Predicted binder changes against the transcriptional regulator MraZ, round by round

The target is the transcriptional regulator MraZ from Candidatus Glassbacteria, possibly one domain of it.

Target sequence: MKHWGRVTNSLDSKGRVSLPPRFRVAGVESYVLNRGLDGCLYLYTPEQYEKTLETLHNLPGNKKNLRFFMREWTKHTTDVVPDKQNRILISKELLELAGLKKEVIFQGANERVEIWDPERQEQYTRRFHEEQALTFEDIAEIFD

Starting binder sequence: MSKEERKELKEKRAEQALKYFEEIEQDEDTRKFFVARIAFIFGDDDETIDFLKENGLDYLIDYLNQ

Structure prediction before any mutation:
């Protein structure tokens, strides 16, 4: 499933935020929430996450550095299950890593959703606007 | 993609990671993630070490042995 669009919601006092309807996937009860590469979070369906991990595991190149990266990148990964009000709970660790305060931007990024602090996204867009979020397929191109 | 284009792409990606690293609080977890990301981008410890030294980040080199 491909995601696009930009929706702003607010965190509640417990660190929950409504998952926008456009990013809810039929038949998916649990999502994967992970540290993003550029100061955001990545939200995946389980199928999207498994495909990403498979892509990484199949990359050619230095296996030591891949294992080191995989360990550090996935260290804070959590499963999130939307509640009856379609809210997901973001762990304290992931809130801190992404600098999330009150307003939260959900940005469709093709085969994942990105979760941004508005100020960080603005800075990222100004500095890197020809760059989408770095993908692991982009990294594979570097090693060819 | 030519060898030069790959090198430029690696350097561009590493610079993006550095800009993020410079903008956040640099605790132990953040330092490890940064070095892991740089090492992954370059795929070569000598290139990673060179990048770290060129940017005044010599103190991070030991994380490559994690």
């Amino acid at each position: 499933m491909k995601h696009w669009g930009r929706v702003t919601n607010s965190l509640d006092s417990k660190g929950r935020v409504s998952l926008p309807p456009r990013f809810r996937v039929a038949g998916v009860e649990s999502y994967v929430l992970n540290r993003g590469l550029d100061g955001c979070l990545y939200l995946y369906t389980p199928e999207q996450y498994e495909k990403t991990l498979e892509t990484l595991h199949n990359l050619p190149g230095n296996k030591k550095n891949l294992r080191f990266f995989m360990r550090e990148w996935t260290k804070h990964t959590t499963d999130v299950v939307p509640d009856k009000q379609n809210r997901i709970l973001i762990s304290k660790e992931l809130l801190e890593l992404a600098g999330l305060k009150k307003e939260v931007i959900f940005q469709g990024a093709n085969e994942r959703v990105e979760i941004w602090d508005p100020e960080r996204q603005e800075q990222y867009t100004r500095r890197f606007h020809e760059e989408q979020a770095l993908t692991f397929e982009d990294i594979a191109e570097i090693f060819d | 993609m030519s060898k030069e284009e790959r090198k430029e792409l690696k350097e561009k990606r590493a610079e993006q990671a550095l800009k993020y690293f410079e903008e956040i609080e640099q605790d132990e977890d953040t330092r490890k993630f940064f070095v892991a990301r740089i090492a992954f981008i370059f795929g070569d410890d000598d290139e990673t070490i060179d990048f770290l030294k060129e940017n005044g980040l010599d103190y991070l080199i030991d994380y490559l042995n994690q």

Every structure, contact and verdict below is a computed view of the interface, not a laboratory result.

1. Round 1 makes two changes to the starting binder: Tyr20 to Leu in helix 1 and Arg37 to Gln in helix 2. Tyr20 lies against the target's Asp38 and Gly39. Arg37 hydrogen-bonds to the backbone of the target's Leu37, pairs its charge with Asp38, and rests on Leu37 and Phe69. The pair is computed to be favorable and becomes the running best. Leu20 covers the same two target residues as Tyr20, while Gln37 keeps only Phe69. The contacts recorded shrink rather than grow, so they don't explain the gain, and nothing here separates the two changes.

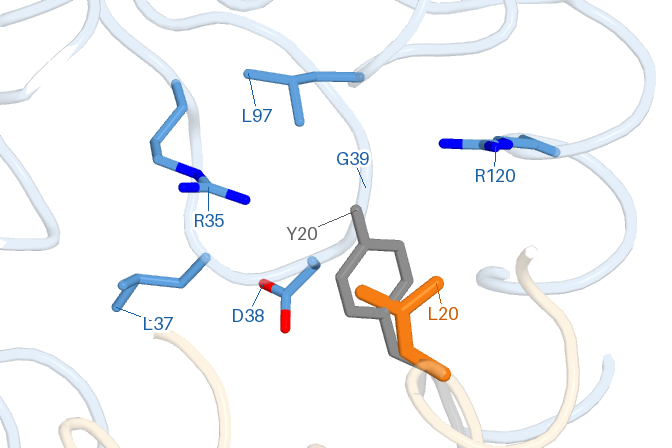
Close-up of binder Tyr20 to Leu, old side chain gray and new one orange, with target residues including Asp38, Gly39 and Leu97 in blue. In every panel, a dashed line is a polar contact in that particular model; some don't hold up in repeat predictions, and the text doesn't count them.

2. Round 2 tries Glu23 to Trp in helix 1 and Gln37 to Pro in helix 2. Glu23 forms a salt bridge with the target's Arg127, and Gln37 rests on the target's Phe69. Predicted affinity is far lower, and the running best stays as it was. Neither new side chain can be placed with any certainty, so there are no new contacts to read. Proline inside a helix interrupts its backbone hydrogen bonding, which is a likely part of the trouble, though Trp23 can't be cleared.

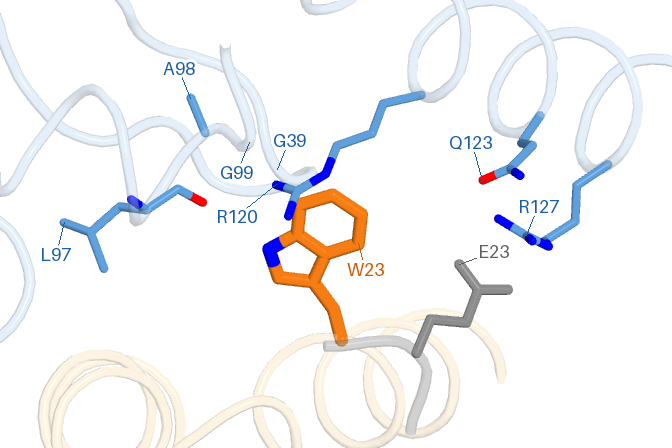
Close-up of binder Glu23 to Trp, laid onto the earlier design's pose, with target residues including Leu97, Arg120, Gln123 and Arg127.

3. Round 3 changes two helix 1 positions, Arg13 to Leu and Leu20 to Gln. Arg13 pairs with the target's Asp38 and also lies against Leu134 and Ile142; Leu20 covers Asp38 and Gly39. The result is computed to be neutral, and the running best is kept. Leu13 now touches the target's Leu134, Asp138, Ile139 and Ile142, whereas Gln20 holds on to Asp38 alone. Perhaps the greasy contact gained at 13 offsets the salt bridge lost there and the smaller footprint at 20.

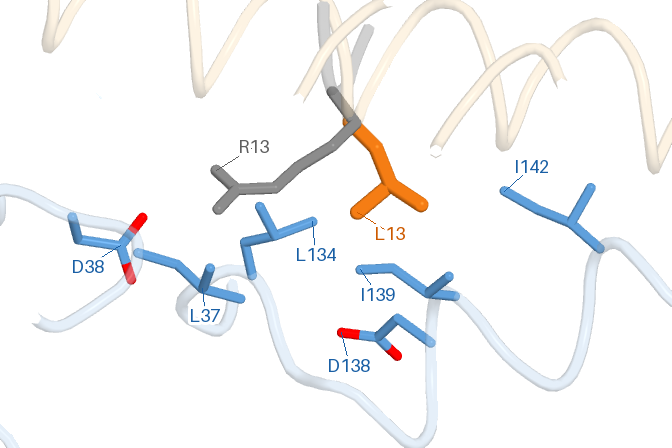
Close-up of binder Arg13 to Leu, with target residues including Asp38, Leu134, Ile139 and Ile142.

4. Round 4 puts an aromatic back in helix 1 with Leu20 to Tyr, and adds Ala39 to Val in helix 2. Leu20 sits on the target's Asp38 and Gly39. Ala39 lies beside the target's Asn65, and its backbone hydrogen-bonds to that residue. Predicted affinity hardly moves, so the running best carries on unchanged. Tyr20 keeps both neighbors and adds a hydrogen bond to the backbone of the target's Leu97. Val39 reaches Phe68 as well as Asn65, but the backbone hydrogen bond is gone. Gains and losses may simply balance.

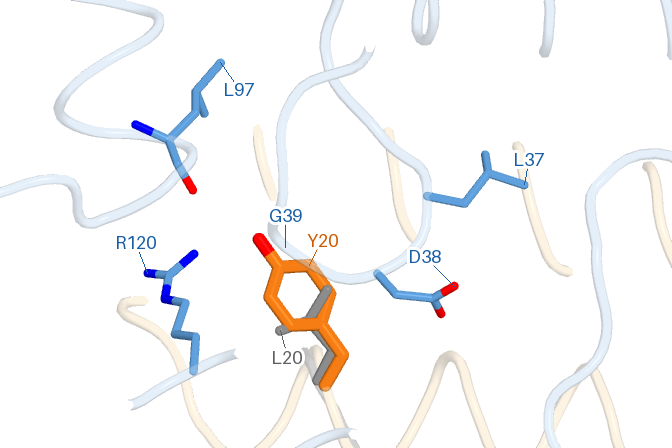
Close-up of binder Leu20 to Tyr, with target residues including Asp38, Gly39, Leu97 and Arg120.

5. Round 5 works on helix 2 with Lys32 to Tyr and Ala36 to Val. Lys32 rests on the target's Glu72 and forms a salt bridge with it; Ala36 nestles against Phe68 and Glu72. The pair is computed to be strongly unfavorable and is dropped. Tyr32 still lies on Glu72 and gains a hydrogen bond to Arg71, and Val36 adds Phe69 to its neighbors. Contact is therefore not what goes missing. A likely factor is the loss of the positive charge facing Glu72, with the extra bulk at 36 a second suspect.

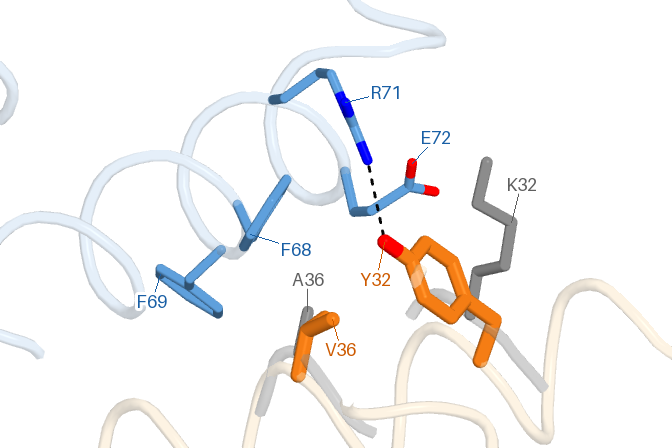
Close-up of binder Lys32 to Tyr and Ala36 to Val, with target residues Phe68, Phe69, Arg71 and Glu72.

6. Round 6 returns to helix 1 with Leu9 to Ala and Glu23 to Ile. Leu9 lies against the target's Ile142, and Glu23 holds its salt bridge with Arg127. There is no real change in predicted affinity, and the running best stands. Ala9 still meets Ile142, though it is a smaller side chain. Ile23 gives up the charge pair and settles against the target's Gln123 and Arg127. Nonpolar contact at 23 possibly makes up for the lost salt bridge, but a shorter residue at 9 clouds the reading.

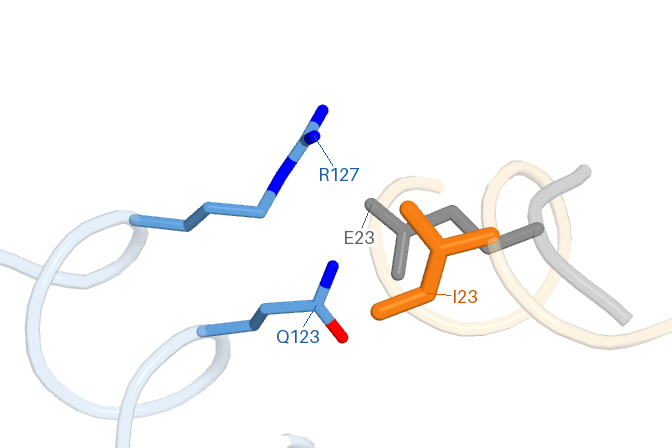
Close-up of binder Glu23 to Ile, with target residues Gln123 and Arg127.

7. Round 7 pairs Gln16 to Glu in helix 1 with Asp45 to Glu in helix 3. Gln16 lies against the target's Phe128. Asp45 forms a salt bridge with Lys64 and a hydrogen bond to Asn65. Predicted affinity is much lower, and neither change is carried forward. Glu16 has no lasting contact with the target, and Glu45 merely grazes Asn65, its salt bridge gone. Gln37 also loses its contact with Phe69. At 16, a charge next to an aromatic ring is probably a poorer match than a neutral amide; at 45, the same charge on a longer side chain seems not to fit as well.

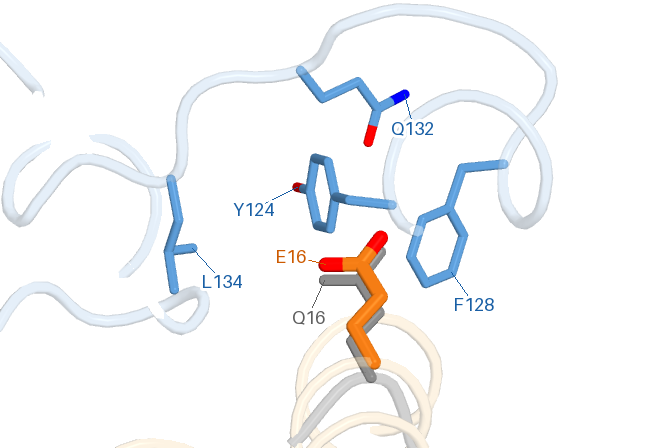
Close-up of binder Gln16 to Glu, with target residues Tyr124, Phe128, Gln132 and Leu134.

8. Round 8 brings Lys19 to Trp in helix 1 and Phe40 to Val in helix 2. Lys19 lies along the target's Arg127, while Phe40 sits among Leu59, Leu66, Phe69 and Phe143. The combination is computed to be neutral, and the running best remains in place. Trp19 spreads over the target's Gln123, Tyr124, Arg127 and Phe128. Val40 keeps only Phe69, and both the Glu23 salt bridge and the Ala39 backbone hydrogen bond disappear. The broad new aromatic contact may be paying for what the smaller residue at 40 gives away.

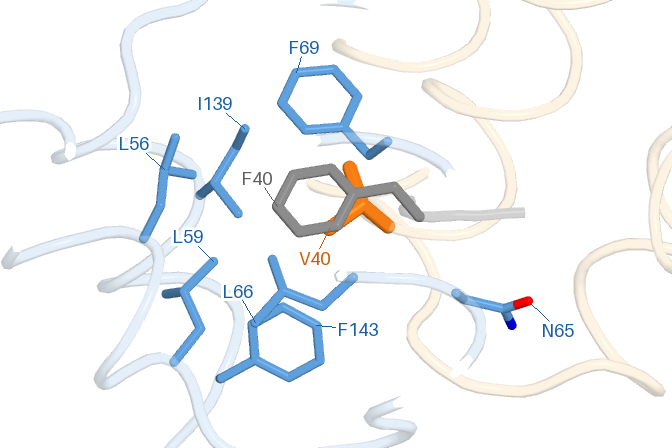
Close-up of binder Phe40 to Val, with target residues including Leu59, Leu66, Phe69 and Phe143.

9. Round 9 repeats Arg13 to Leu in helix 1, this time beside Lys32 to Arg in helix 2. Arg13 has its salt bridge with the target's Asp38 and touches Leu134 and Ile142. Lys32 pairs with Glu72. Predicted affinity is higher, and both changes enter the running best. Leu13 lies against the target's Gln132, Leu134, Asp138, Ile139 and Ile142. Arg32 covers Phe68 and Glu72, although it comes near the like-charged Lys75. A nonpolar residue suits the largely greasy patch around 13, and Arg preserves the positive charge at 32, but the round can't divide the credit.

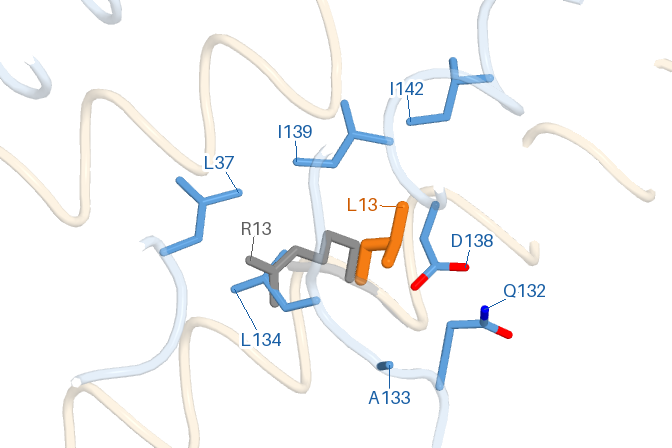
Close-up of binder Arg13 to Leu, with target residues including Gln132, Leu134, Ile139 and Ile142.

10. Round 10 tests Leu20 to Ser in helix 1 and Asp27 to Thr in the loop that follows. Leu20 covers the target's Asp38 and Gly39; Asp27 has no lasting contact with the target. Predicted affinity rises again, and this version is the new running best. Ser20 hydrogen-bonds to the target's Asp38 and Arg127, and Thr27 is as free of the target as Asp27 was. A small polar residue plausibly suits those two charged neighbors better than Leu does, though Thr27 could contribute in ways the contacts don't show.

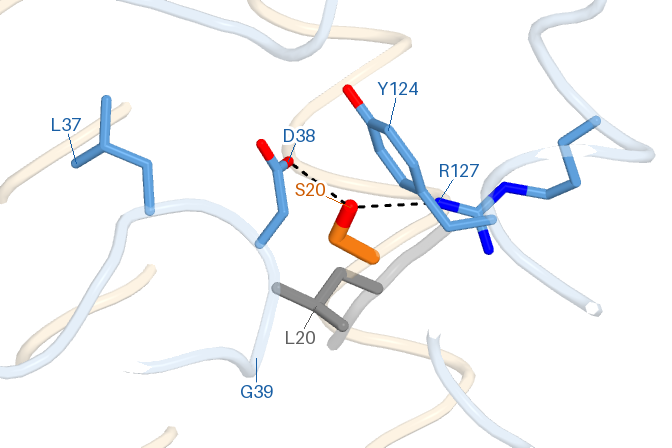
Close-up of binder Leu20 to Ser, with target residues including Asp38, Gly39, Tyr124 and Arg127.

11. Round 11 trims helix 1 with Arg6 to Leu and Leu13 to Ala. Arg6 hydrogen-bonds to the backbone of the target's Ile142 and Asp144 and lies on Ile142. Leu13 touches Leu134, Asp138, Ile139 and Ile142. The outcome is level with the running best, which is retained. Leu6 keeps Ile142 but loses the hydrogen bonds, and Ala13 reaches only Ile139. Nearby, Leu9 picks up Leu134 and Lys12 gains a hydrogen bond to the backbone of Gln132, which may compensate.

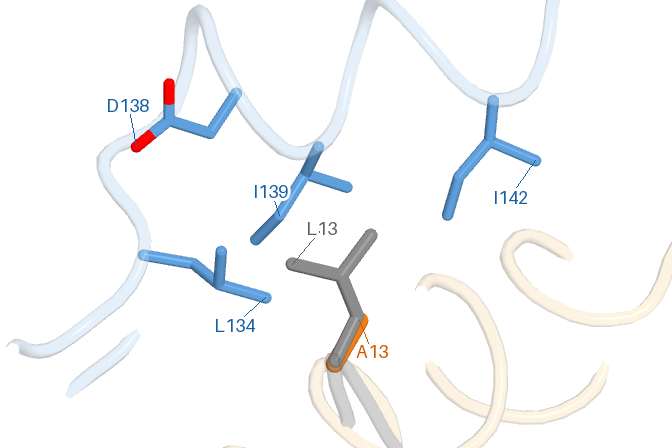
Close-up of binder Leu13 to Ala, with target residues Leu134, Asp138, Ile139 and Ile142.

12. Round 12 changes helix 2 twice, Asp29 to Trp and Ile41 to Val. Asp29 forms salt bridges with the target's Arg35 and Lys75 and a hydrogen bond to His76, despite sitting near the like-charged Glu72. Ile41 only skims Ile142. The pair is computed to be unfavorable, and the running best is untouched. Trp29 lies over Arg35, Lys75, His76 and Leu97 and hydrogen-bonds to the backbone of Glu72; Val41 is as peripheral as Ile41. The likely cost is the negative charge that had faced two positive residues.

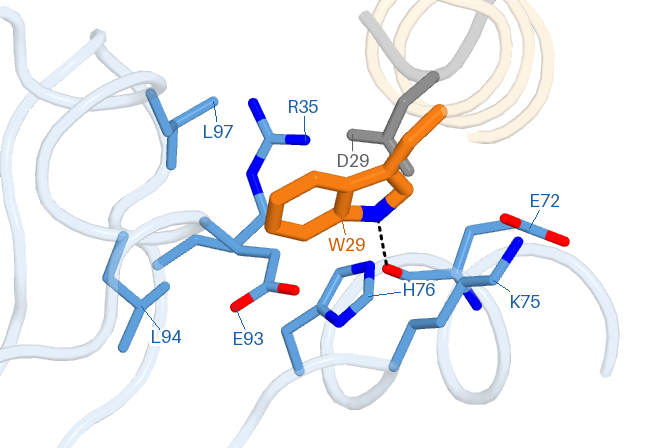
Close-up of binder Asp29 to Trp, with target residues including Arg35, Glu72, Lys75 and His76.

13. Round 13 stays in helix 2 with Arg32 to Leu and Ala36 to Val. Arg32 covers the target's Phe68 and Glu72, close to Lys75, and Ala36 sits against the same Phe68 and Glu72. Predicted affinity is lower, so both changes are left behind. Leu32 keeps Glu72 alone, while Val36 adds Phe69. As in round 5, a positive charge near Glu72 is missing and 36 is bulkier, so either could be at fault.

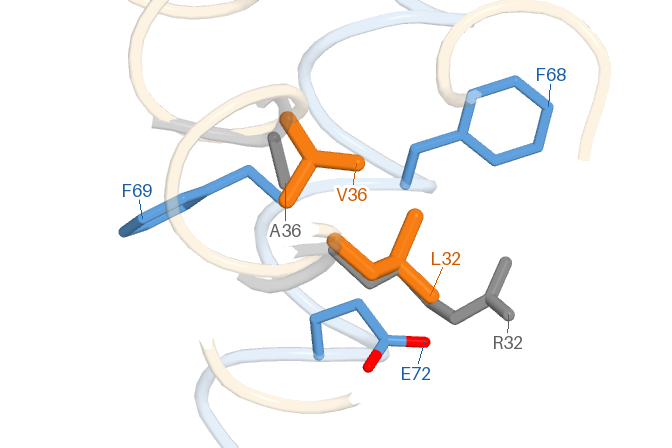
Close-up of binder Arg32 to Leu and Ala36 to Val, with target residues Phe68, Phe69 and Glu72.

14. Round 14 combines Leu9 to Gly in helix 1 with Phe40 to Tyr in helix 2. Leu9 lies against the target's Glu141 and Ile142. Phe40 is surrounded by Leu56, Leu59, Leu66, Phe69, Ile139 and Phe143. The design is computed to be unfavorable beside the running best, which holds. Gly9 has only a faint touch on Ile142, and Tyr40 retains Leu66, Phe69 and Ile139. A hydroxyl in so greasy a pocket is a plausible penalty, as is glycine's lack of a side chain and its loosening of a helix.

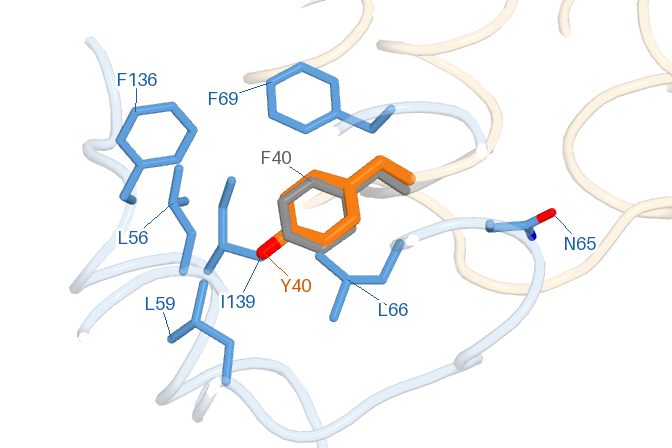
Close-up of binder Phe40 to Tyr, with target residues including Leu56, Leu66, Phe69 and Ile139.

15. Round 15 takes up Ala36 to Gly and Ile41 to Glu, both in helix 2. Ala36 rests on the target's Phe68 and Glu72, and Ile41 brushes Ile142. Predicted affinity drops, and the running best stays. Gly36 has only slight contact with Asn65, Phe68 and Phe69, while Glu41 lies against Ile139. Glycine makes a helix more flexible and a charge sits poorly on a nonpolar residue; both are reasonable suspects, and the round can't choose between them.

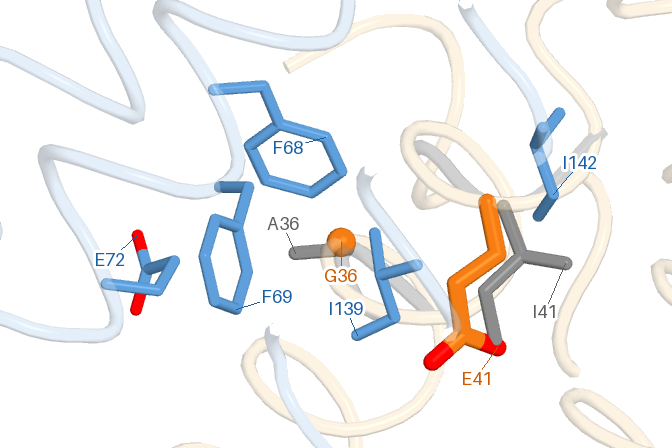
Close-up of binder Ala36 to Gly and Ile41 to Glu, with target residues including Phe68, Phe69, Ile139 and Ile142.

16. Round 16 alters neighbors in helix 1, Glu22 to Lys and Glu23 to Ala. Glu22 has no lasting contact with the target, and Glu23 forms the salt bridge with Arg127. The computed result is flat, and the running best is unchanged. Lys22 also finds no steady partner, and Ala23 scarcely meets Arg127. The salt bridge from 23 therefore seems to count for little, unless Lys22 hides its loss.

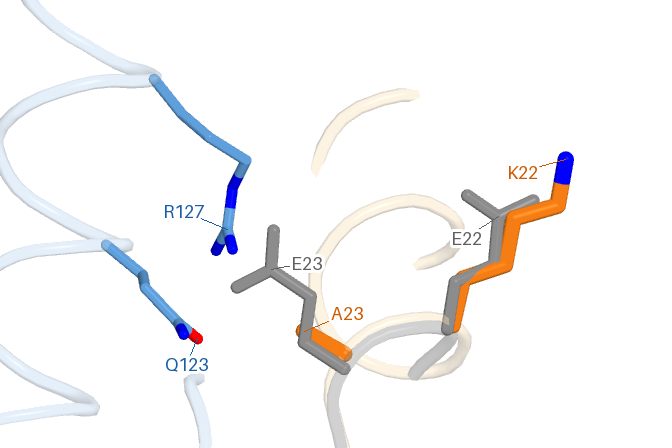
Close-up of binder Glu22 to Lys and Glu23 to Ala, with target residues Gln123 and Arg127.

17. Round 17 replaces two adjacent helix 2 residues, Arg32 to Trp and Phe33 to His. Arg32 covers the target's Phe68 and Glu72, near Lys75. Phe33 lies against Arg35, Phe69, Glu72 and Trp73. The pair is computed to be strongly unfavorable and is not kept. Trp32 touches the same Phe68 and Glu72, and His33 keeps all its neighbors but Phe69. The probable losses are the positive charge at 32 and some nonpolar contact at 33, in unknown proportion.

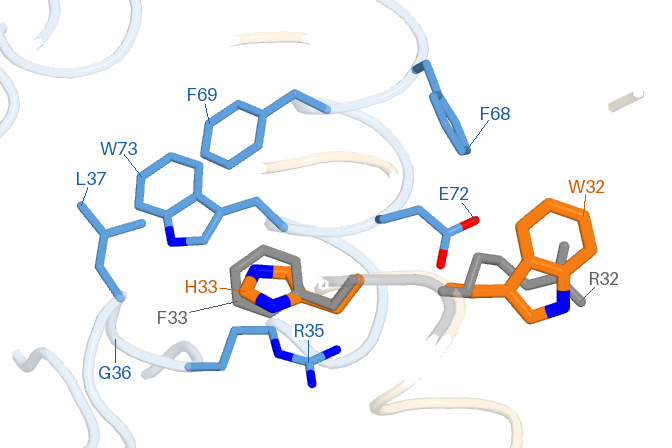
Close-up of binder Arg32 to Trp and Phe33 to His, with target residues including Arg35, Phe69, Glu72 and Trp73.

18. Round 18 brings back Glu23 to Ile in helix 1, together with Glu25 to Asp in the loop after it. Glu23 forms its salt bridge with the target's Arg127, and Glu25 just reaches Arg120. Predicted affinity is higher, and the two changes join the running best. Ile23 lies against Gln123, Tyr124 and Arg127; Asp25 lightly meets Glu96 and Arg120. Glu22 now forms a salt bridge with Arg127, so nonpolar contact is added at 23 while a charge pair survives next door. That is a fair explanation, with Asp25's share unknown.

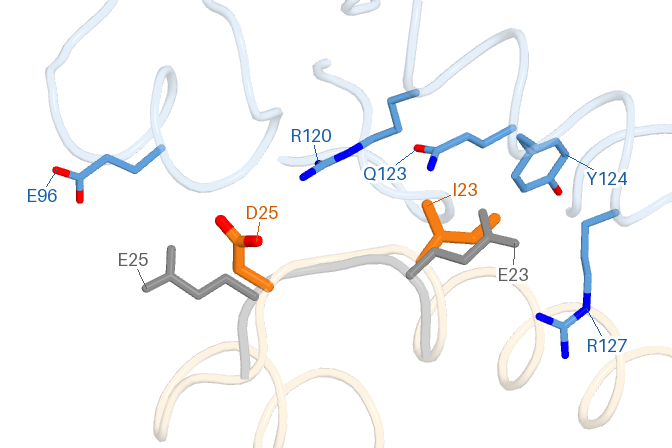
Close-up of binder Glu23 to Ile and Glu25 to Asp, with target residues including Arg120, Gln123, Tyr124 and Arg127.

19. Round 19 makes two modest swaps, Leu13 to Val in helix 1 and Asp29 to Asn in helix 2. Leu13 touches the target's Leu134, Asp138, Ile139 and Ile142. Asp29 has its salt bridges with Arg35 and Lys75 and its hydrogen bond to His76. Predicted affinity is lower, and the running best survives. Val13 keeps Leu134 and Ile142 only, while Asn29 hydrogen-bonds to Arg35 and His76 without a charge to offer. The missing negative charge is a likely cause, with the smaller residue at 13 a possible second.

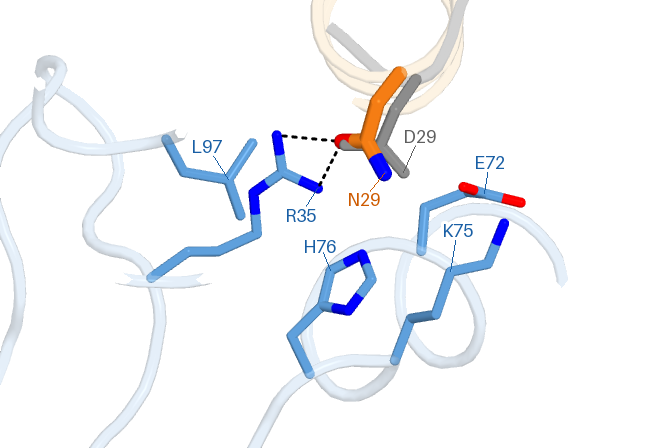
Close-up of binder Asp29 to Asn, with target residues including Arg35, Glu72, Lys75 and His76.

The overall best is the round 18 design, whose predicted affinity is far higher than the start's. It carries Leu13, Ser20, Ile23, Asp25, Thr27, Arg32 and Gln37.

Final binder sequence: MSKEERKELKEKLAEQALKSFEIIDQTEDTRRFFVAQIAFIFGDDDETIDFLKENGLDYLIDYLNQ

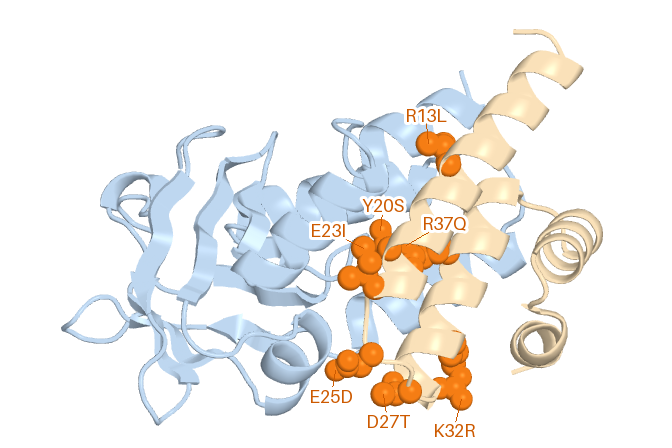
The whole final complex, target pale blue and binder pale orange, with the side chains that differ from the start as orange spheres.

What this target wants from a binder, as far as the predictions go, is a greasy center with well-placed charges around it. In helix 2, they favor Phe at 40, among the target's Leu56, Leu59, Leu66, Phe69 and Ile139. Tyr there comes with a loss, and Val breaks even only alongside Trp19. Phe33 also looks worth keeping, though His was tried only together with Trp32. Ala suits 36: Val and Gly both appear only in losing pairs.

Charge matters on the same helix. Asp29 faces the target's Arg35 and Lys75, and both Trp and Asn fall short there, each with a companion change. Position 32 favors a positive residue near Glu72; Tyr, Leu and Trp all accompany losses. At 37, Gln serves well and proline is best avoided.

Helix 1 is more forgiving. Leu at 13 suits the target's Leu134, Ile139 and Ile142, yet Ala is neutral in its one trial. Position 20 tolerates Tyr, Leu and Gln, with Ser in the best design. Position 23 seems to prefer a nonpolar side chain such as Ile, although Ile was neutral when paired with Ala9. Gln16, and Asp45 in helix 3, are safer left alone, since their joint replacement by Glu is costly. Most changes were made in pairs, so these preferences are leads to test one at a time.